Nanobody variants against a cyanobacterial nucleotide pyrophosphohydrolase

The nanobody covers a largely helical surface of a nucleotide pyrophosphohydrolase from Cyanophyceae. One helix runs from acidic to mostly nonpolar side chains, with a second helix and a short strand nearby. All structures and binding effects described here come from calculation, not experiment.

Target sequence: MTAIGIKPSTFLPQGLRLERTHNLTLFKFTDELGERMQTLLDKKKDDQLTPDETLELEAIGELDDIFSYINAVMMAALPATTLEQTTNAQQT

Starting nanobody: QLQLVESGGGLVQAGGSLRLSCTASGSTRHMGWFRQGPGKEREFVAVISPDGGRKFYVDSVKGRFTISRDNAKNTLYLQMNSLKSEDTAVYYCAATVGPNGAYDNWGKGTRVTVSS

Predicted structure:
Amino acid sequence: MTAIGIKPSTFLPQGLRLERTHNLTLFKFTDELGERMQTLLDKKKDDQLTPDETLELEAIGELDDIFSYINAVMMAALPATTLEQTTNAQQT
Amino acid sequence: QLQLVESGGGLVQAGGSLRLSCTASGSTRHMGWFRQGPGKEREFVAVISPDGGRKFYVDSVKGRFTISRDNAKNTLYLQMNSLKSEDTAVYYCAATVGPNGAYDNWGKGTRVTVSS
């Protein structure tokens, strides 16, 4: 059961940033949304989420799932040579 | 640096089954399987959320492949059933490591060959 009072789309106007590196465009959180999500994840680990914070984290998490799916499709569309160059640079 | 190691590839008859594994050297968030067949572009196969609760598949494998993960073992799985010759490819494991992370971490791949 998702979007119980908070829809993932609520965070799009202030939470979406497009990042372009090489020939790749990625869907990223703004620094503010990313930091907020990390704070909520830390609270969850310590069992300190309020009910409202639980709903908030669920909505942000769904947005993160959507961005991750889009980014996976983007990574797969790269030519093998370009992906190899990107992977090698990141593995060094 | 996070390392991902795939295993479980091999030669299998059409209609058969195979299970791929990918072990991560540390914590991951989203994980996924990608594949590249002979003479083809790499394609997305499946992605799974950090807690395993959301799964996304390319249409061509829906109903035949199941992605899953065991976070206690830092291991990702791909159960491949009803294999077809079109599934022949090198299968790659990839992962993100933080909120809204890119798929920056890739394994070297494991080869799956499906014979008629």
């Amino acid at each position: 059961m998702t979007a119980i009072g908070i829809k993932p789309s609520t965070f799009l106007p202030q939470g979406l940033r497009l990042e372009r590196t090489h020939n790749l465009t990625l869907f990223k959180f703004t620094d503010e949304l990313g930091e907020r999500m990390q704070t909520l994840l830390d609270k969850k680990k310590d069992d300190q989420l309020t009910p409202d914070e639980t709903l908030e984290l669920e909505a942000i998490g769904e947005l993160d799932d959507i961005f991750s799916y889009i980014n996976a499709v983007m990574m797969a569309a790269l030519p093998a040579t370009t992906l190899e160059q990107t992977t090698n640079a990141q593995q060094t | 640096q996070l390392q991902l190691v795939e295993s479980g590839g091999g030669l299998v008859q059409a209609g058969g089954s195979l299970r791929l594994s990918c072990t991560a050297s540390g914590s991951t968030r989203h994980m996924g399987w990608f594949r590249q067949g002979p003479g083809k572009e790499r394609e997305f196969v499946a992605v799974i959320s950090p807690d395993g609760g959301r799964k996304f598949y390319v249409d061509s494998v829906k109903g035949r492949f199941t992605i899953s993960r065991d976070n206690a073992k830092n291991t990702l799985y791909l159960q491949m059933n009803s294999l077809k010759s079109e599934d022949t490819a090198v299968y790659y494991c990839a992962a993100t490591v933080g909120p809204n992370g890119a798929y920056d971490n890739w394994g070297k791949g494991t080869r799956v060959t499906v014979s008629s």

Numbering is sequential along each chain and follows no antibody scheme.

Round 1. The binder's Asn100 lies against target Lys28 and Phe29, with hydrogen bonds involving the backbone to both and to Asp64. What does Asn100Val do? Result: Predicted binding is improved, and the replacement is kept. Valine retains the backbone bond to Asp64 and packs against target Phe27, Lys28, Phe29, Asp64 and Phe67. This aromatic pocket seems to suit a compact nonpolar side chain.

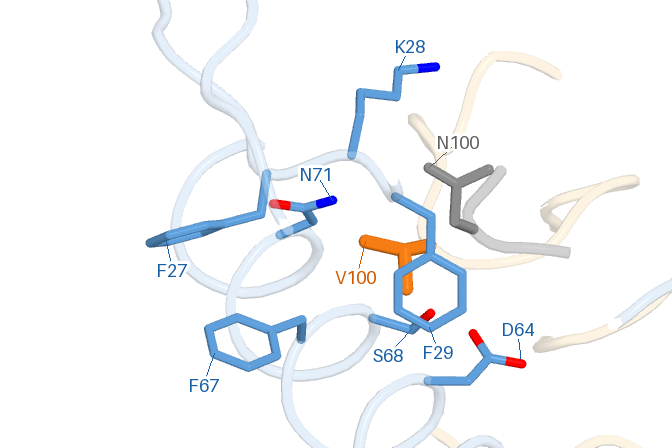
Asn100Val near target Phe27, Phe29 and Phe67, with the old side chain gray, the new one orange and target residues blue. In every panel, a dashed line is a polar contact in that particular model; some don't hold up in repeat predictions, and the text doesn't count them.

Round 2. Binder Arg54 forms a salt bridge with target Asp65, Val100 occupies the pocket, and Tyr103 lies along target Ser68, Asn71, Ala72 and Met75. How do Arg54Ile, Val100Asp and Tyr103Glu fare together? Result: Predicted binding is greatly reduced, and the nanobody cannot be placed reliably. Burying carboxylates against nonpolar surfaces is a plausible cause, though no replacement is isolated.

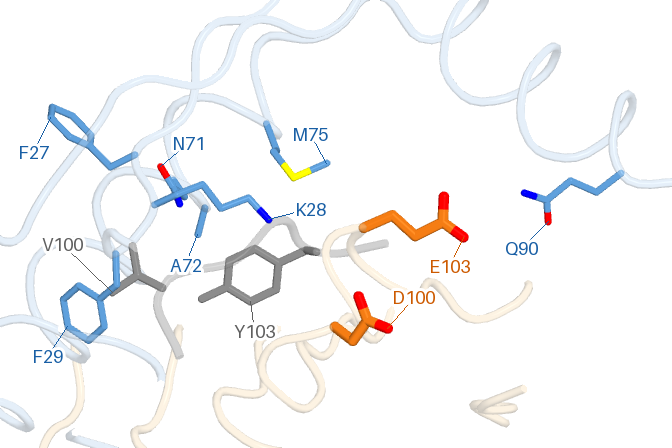
Val100Asp and Tyr103Glu, laid onto the earlier design's pose, near target Phe29, Asn71 and Met75.

Round 3. Binder Arg54 touches target Glu62 as well as Asp65, and Tyr103 hydrogen-bonds to the target's Ser68 backbone. What follows from Arg54Phe with Tyr103Trp? Result: The pair improves predicted binding and is carried forward. Phe54 rests against Asp65 without a salt bridge, while Trp103 keeps the backbone bond and meets Asn71, Ala72 and Met75. The broader indole may cover the helix better, but either replacement could be responsible.

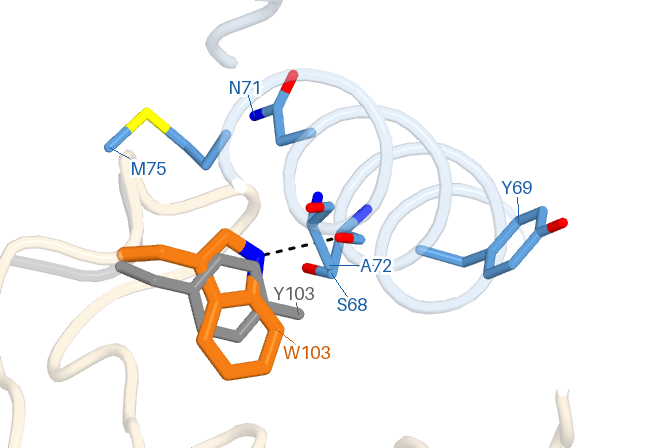
Tyr103Trp beside target Ser68, Asn71, Ala72 and Met75.

Round 4. Binder Pro99 contacts target Phe29 and Met37. What is the effect of Pro99Trp? Result: Predicted binding is reduced, so proline stays. Tryptophan keeps both partners and also reaches target Leu41, so the contacts alone do not explain the loss.

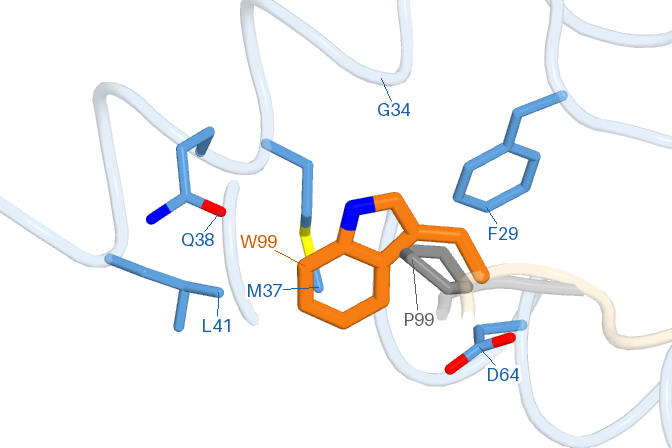
Pro99Trp near target Phe29, Met37 and Leu41.

Round 5. Binder Arg29 makes a salt bridge with target Asp64, and Trp103 covers target Asn71, Ala72 and Met75. What happens with Arg29Asn and Trp103Tyr? Result: Together they reduce predicted binding. Asn29 makes no lasting contact, while Tyr103 keeps the bond to the Ser68 backbone and similar packing. The lost salt bridge and the smaller ring may both contribute.

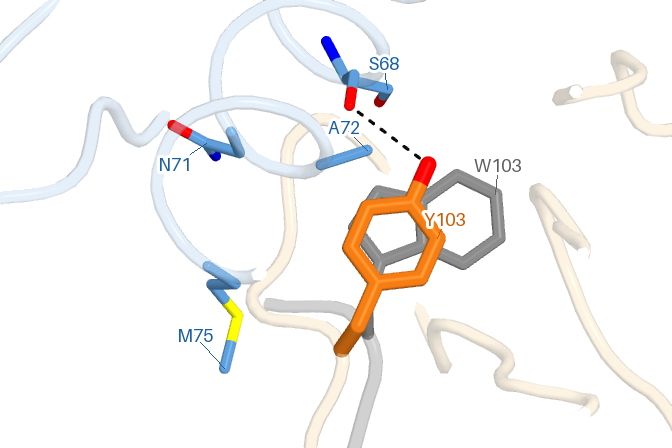
Trp103Tyr beside target Ser68, Asn71, Ala72 and Met75.

Round 6. With binder Arg29 still paired to target Asp64, what does Arg29Ile do alone? Result: Predicted binding is sharply reduced. Isoleucine only grazes Asp64, and binder Val100 loses target Phe27. A short hydrocarbon offers a carboxylate neither charge nor a hydrogen bond, which probably accounts for the loss.

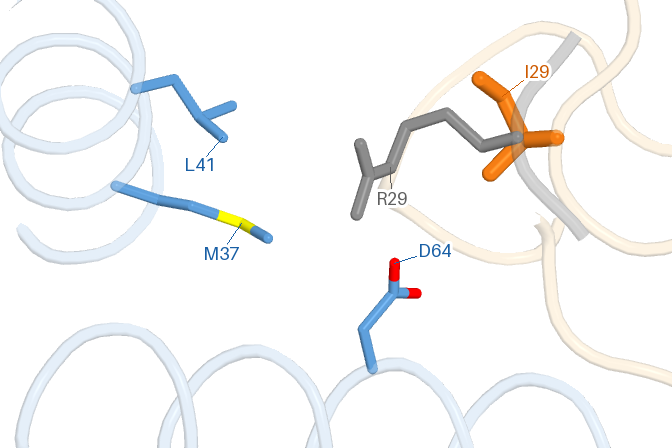
Arg29Ile near target Met37, Leu41 and Asp64.

Round 7. Binder Val100 sits among target Phe27, Lys28, Phe29, Asp64 and Phe67. How does Val100Tyr compare? Result: Predicted binding is much reduced. Tyrosine merely brushes Lys28, Phe29 and Asp64, and the neighbouring binder Pro99 loses Phe29. The ring appears too large for the pocket and may displace the loop.

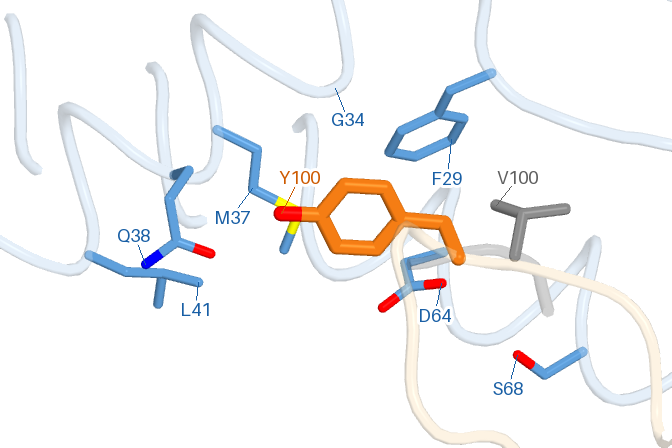
Val100Tyr near target Phe29, Met37 and Asp64.

Round 8. Binder Ser49 is in faint contact with target Asp65, as is binder Ala102 with target Thr21, Leu26 and Met75. What comes of Ser49His with Ala102Ile? Result: The combination greatly reduces predicted binding. His49 now presses against Asp65 and Ile102 against Leu26. The added bulk may crowd the interface, though this round cannot say where.

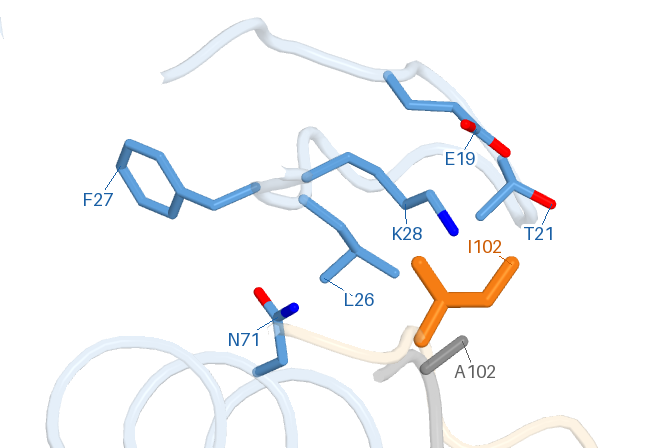
Ala102Ile near target Thr21 and Leu26.

Round 9. What if Ser49His is made alone, replacing the binder serine that skims target Asp65? Result: Predicted binding is again greatly reduced relative to the best design so far. Histidine contacts Asp65 and suffices for a large loss, perhaps because its ring lacks room. The separate effect of Ala102Ile remains unknown.

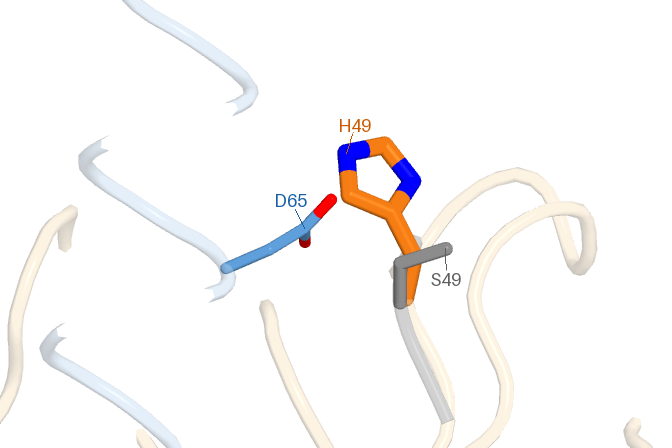
Ser49His beside target Asp65.

Round 10. Binder Phe56 leans on target Tyr69, while Val100 fills the pocket and bonds through its backbone to target Asp64. What do Phe56Tyr and Val100Pro bring? Result: Predicted binding is reduced. Tyr56 still meets Tyr69, but Pro100 retains only target Lys28. Proline has no backbone NH to donate, making it the likelier cause.

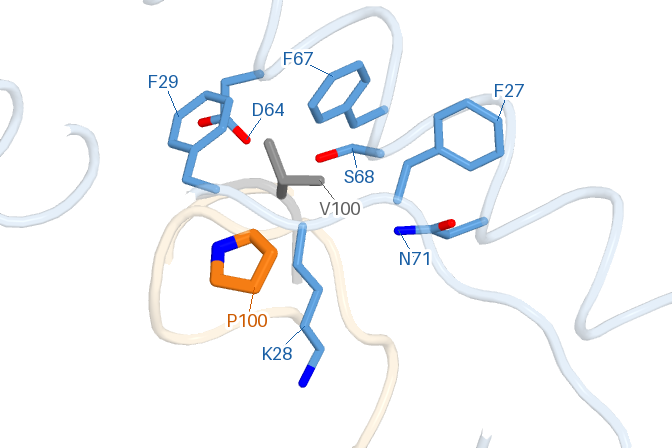
Val100Pro near target Lys28, Phe29, Asp64 and Phe67.

Round 11. Binder Trp103 bonds to the target's Ser68 backbone and spans Asn71, Ala72 and Met75. How does Trp103Thr fare? Result: Predicted binding is severely reduced, and no dependable bound arrangement emerges. Threonine is probably too short to replace either the ring's packing or its hydrogen bond.

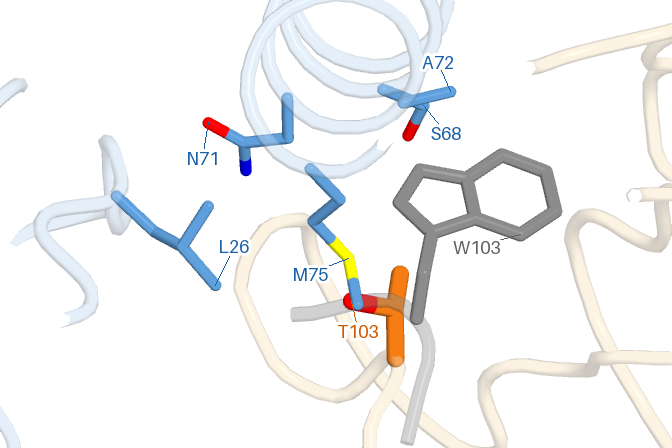
Trp103Thr near target Ser68, Asn71, Ala72 and Met75.

Round 12. Binder Pro99 rests on target Phe29 and Met37, while binder Asp104 hardly reaches target His22. What is expected from Pro99Ala with Asp104Tyr? Result: They strongly reduce predicted binding. Ala99 makes only glancing contact with Phe29, Met37 and Asp64, and Tyr104 meets target Gln90. Thinner packing at position 99 may be the cause, though the tyrosine could share responsibility.

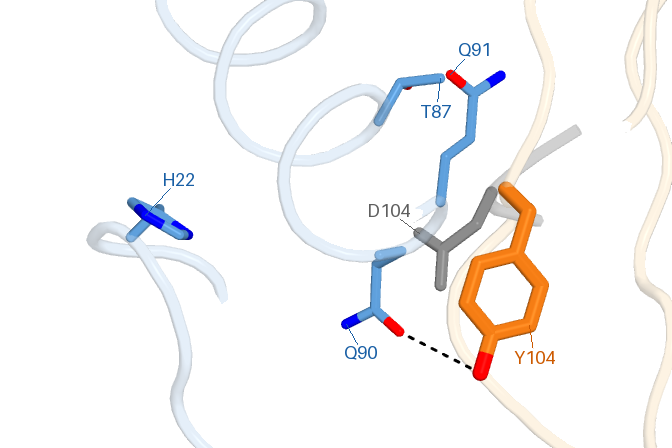
Asp104Tyr near target His22 and Gln90.

Round 13. Binder Phe56 touches target Tyr69, Val100 the aromatic pocket, and Trp103 the helix around target Ala72. How do Phe56Tyr, Val100Ala and Trp103Tyr act together? Result: Predicted binding is reduced. Tyr56 keeps Tyr69, and Ala100 keeps the Asp64 bond but loses Phe27. Tyr103 adds a hydrogen bond to Ser68 but loses Met75. The lost nonpolar contact may outweigh that bond, though the replacements cannot be separated.

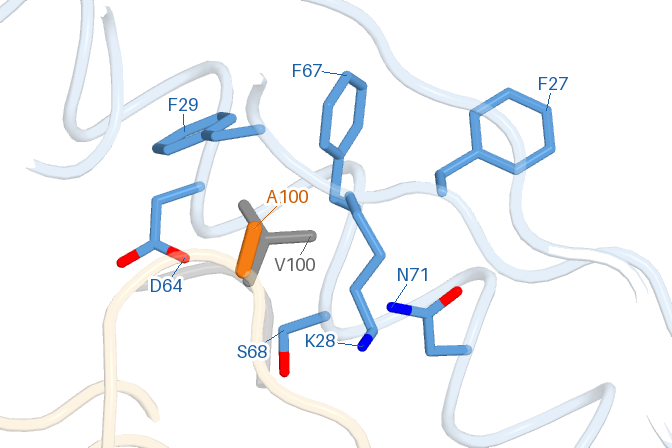
Val100Ala among target Phe27, Lys28, Phe29 and Phe67.

Round 14. Binder Trp103 still holds the target's Ser68 backbone, Asn71, Ala72 and Met75. What does Trp103Leu do? Result: It reduces predicted binding by a large margin. Leucine scarcely reaches Met75 and loses the hydrogen bond. Hydrophobicity alone seems insufficient where tryptophan and tyrosine both supply a flat ring and a donor.

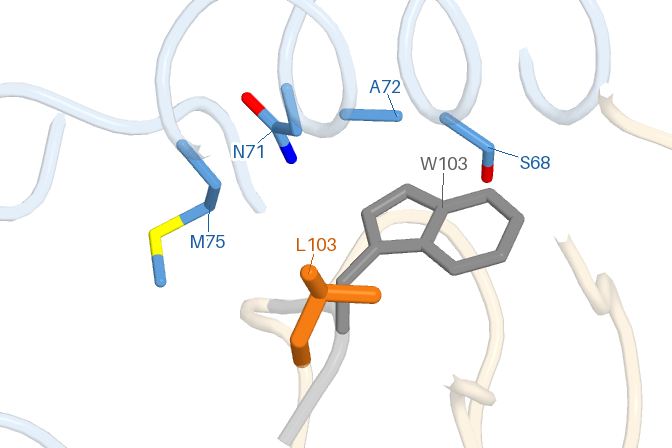
Trp103Leu beside target Ser68, Ala72 and Met75.

Round 15. Binder Phe54 lies against target Asp65, and binder Gly98 has no consistent partner. What happens with Phe54Thr and Gly98Ser? Result: Predicted binding is essentially unchanged, and neither is kept. Thr54 touches and hydrogen-bonds to Asp65, while Ser98 just brushes target Lys28. The new bond may compensate for the missing ring.

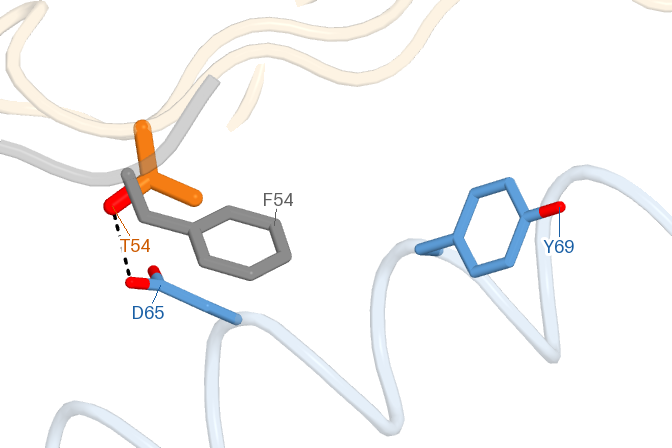
Phe54Thr near target Asp65 and Tyr69.

Round 16. Binder Arg29 pairs with target Asp64, and the backbone of binder Gly101 bonds to target Asn71. What follows from Arg29Trp with Gly101Ser? Result: Predicted binding is about unchanged, so the best design so far stands. Trp29 hydrogen-bonds to Asp64 and contacts target Leu41, while Ser101 keeps the Asn71 bond and adds target Lys28. These contacts plausibly offset the lost salt bridge.

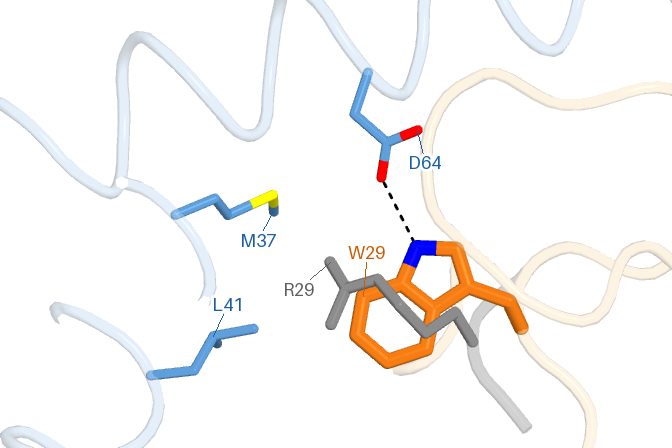
Arg29Trp near target Leu41 and Asp64.

Round 17. Binder Pro99 meets target Phe29 and Met37, Val100 sits in the pocket, and Gly101 bonds to target Asn71. What do Pro99Phe, Val100Ala and Gly101Ala do together? Result: Predicted binding is improved, and all three are kept. Phe99 spreads across target Phe29, Gly34, Met37, Gln38 and Leu41. Ala100 retains Lys28, Phe29, Phe67 and the backbone bond to Asp64, and Ala101 preserves the Asn71 bond. Binder His30 also gains a hydrogen bond to target Ser68. The phenyl ring's wider packing may drive the gain, but its share is not isolated.

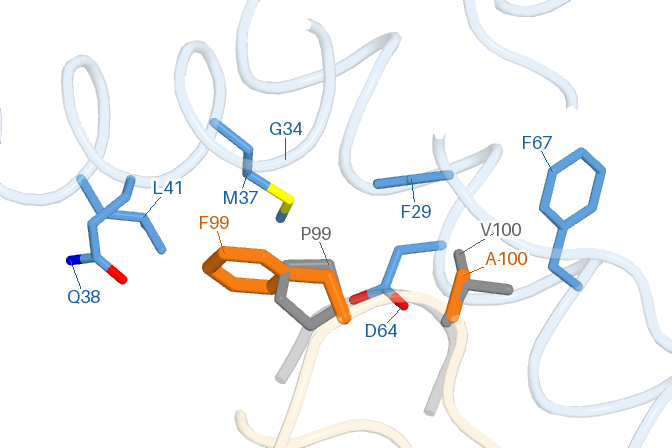
Val100Ala and Pro99Phe near target Phe29, Met37, Leu41 and Phe67.

The best design overall comes from round 17, with predicted binding greatly improved over the start. It carries Arg54Phe, Pro99Phe, Asn100Ala, Gly101Ala and Tyr103Trp.

Final sequence: QLQLVESGGGLVQAGGSLRLSCTASGSTRHMGWFRQGPGKEREFVAVISPDGGFKFYVDSVKGRFTISRDNAKNTLYLQMNSLKSEDTAVYYCAATVGFAAAWDNWGKGTRVTVSS

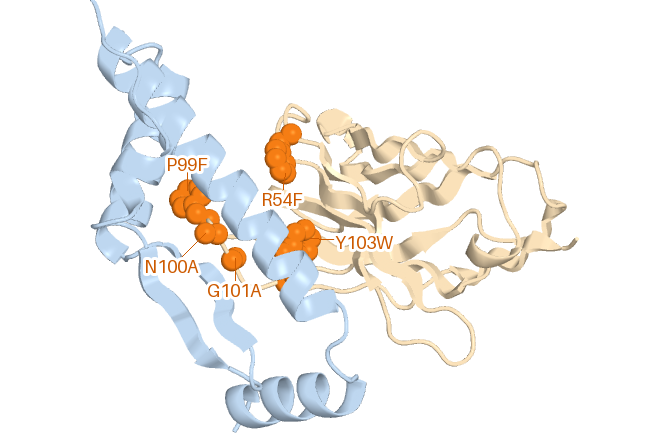
The final complex, with the target pale blue, the binder pale orange and side chains that differ from the start as orange spheres.

The predictions favor an interface carried by binder positions 99 to 103. Position 103 wants an aromatic ring that can donate a hydrogen bond to the target's Ser68 backbone. Position 100 wants valine or alanine, with a backbone free to bond to target Asp64. At 99, phenylalanine does well when followed by two alanines.

Outside that loop, the predictions favor a long hydrogen-bond donor at binder position 29, facing target Asp64, and a small residue at 49, while 54 appears more tolerant. Binder His30 stays against target Asp65 and Ser68, and binder Phe34, Phe44 and Phe56 cover the helix from Tyr69 to Ala76. The computed results argue against isoleucine at 29, histidine at 49, tryptophan at 99, tyrosine at 100, and threonine or leucine at 103. Proline at 100 and acids at 100 or 103 also look unfavorable, though they appear only alongside other replacements.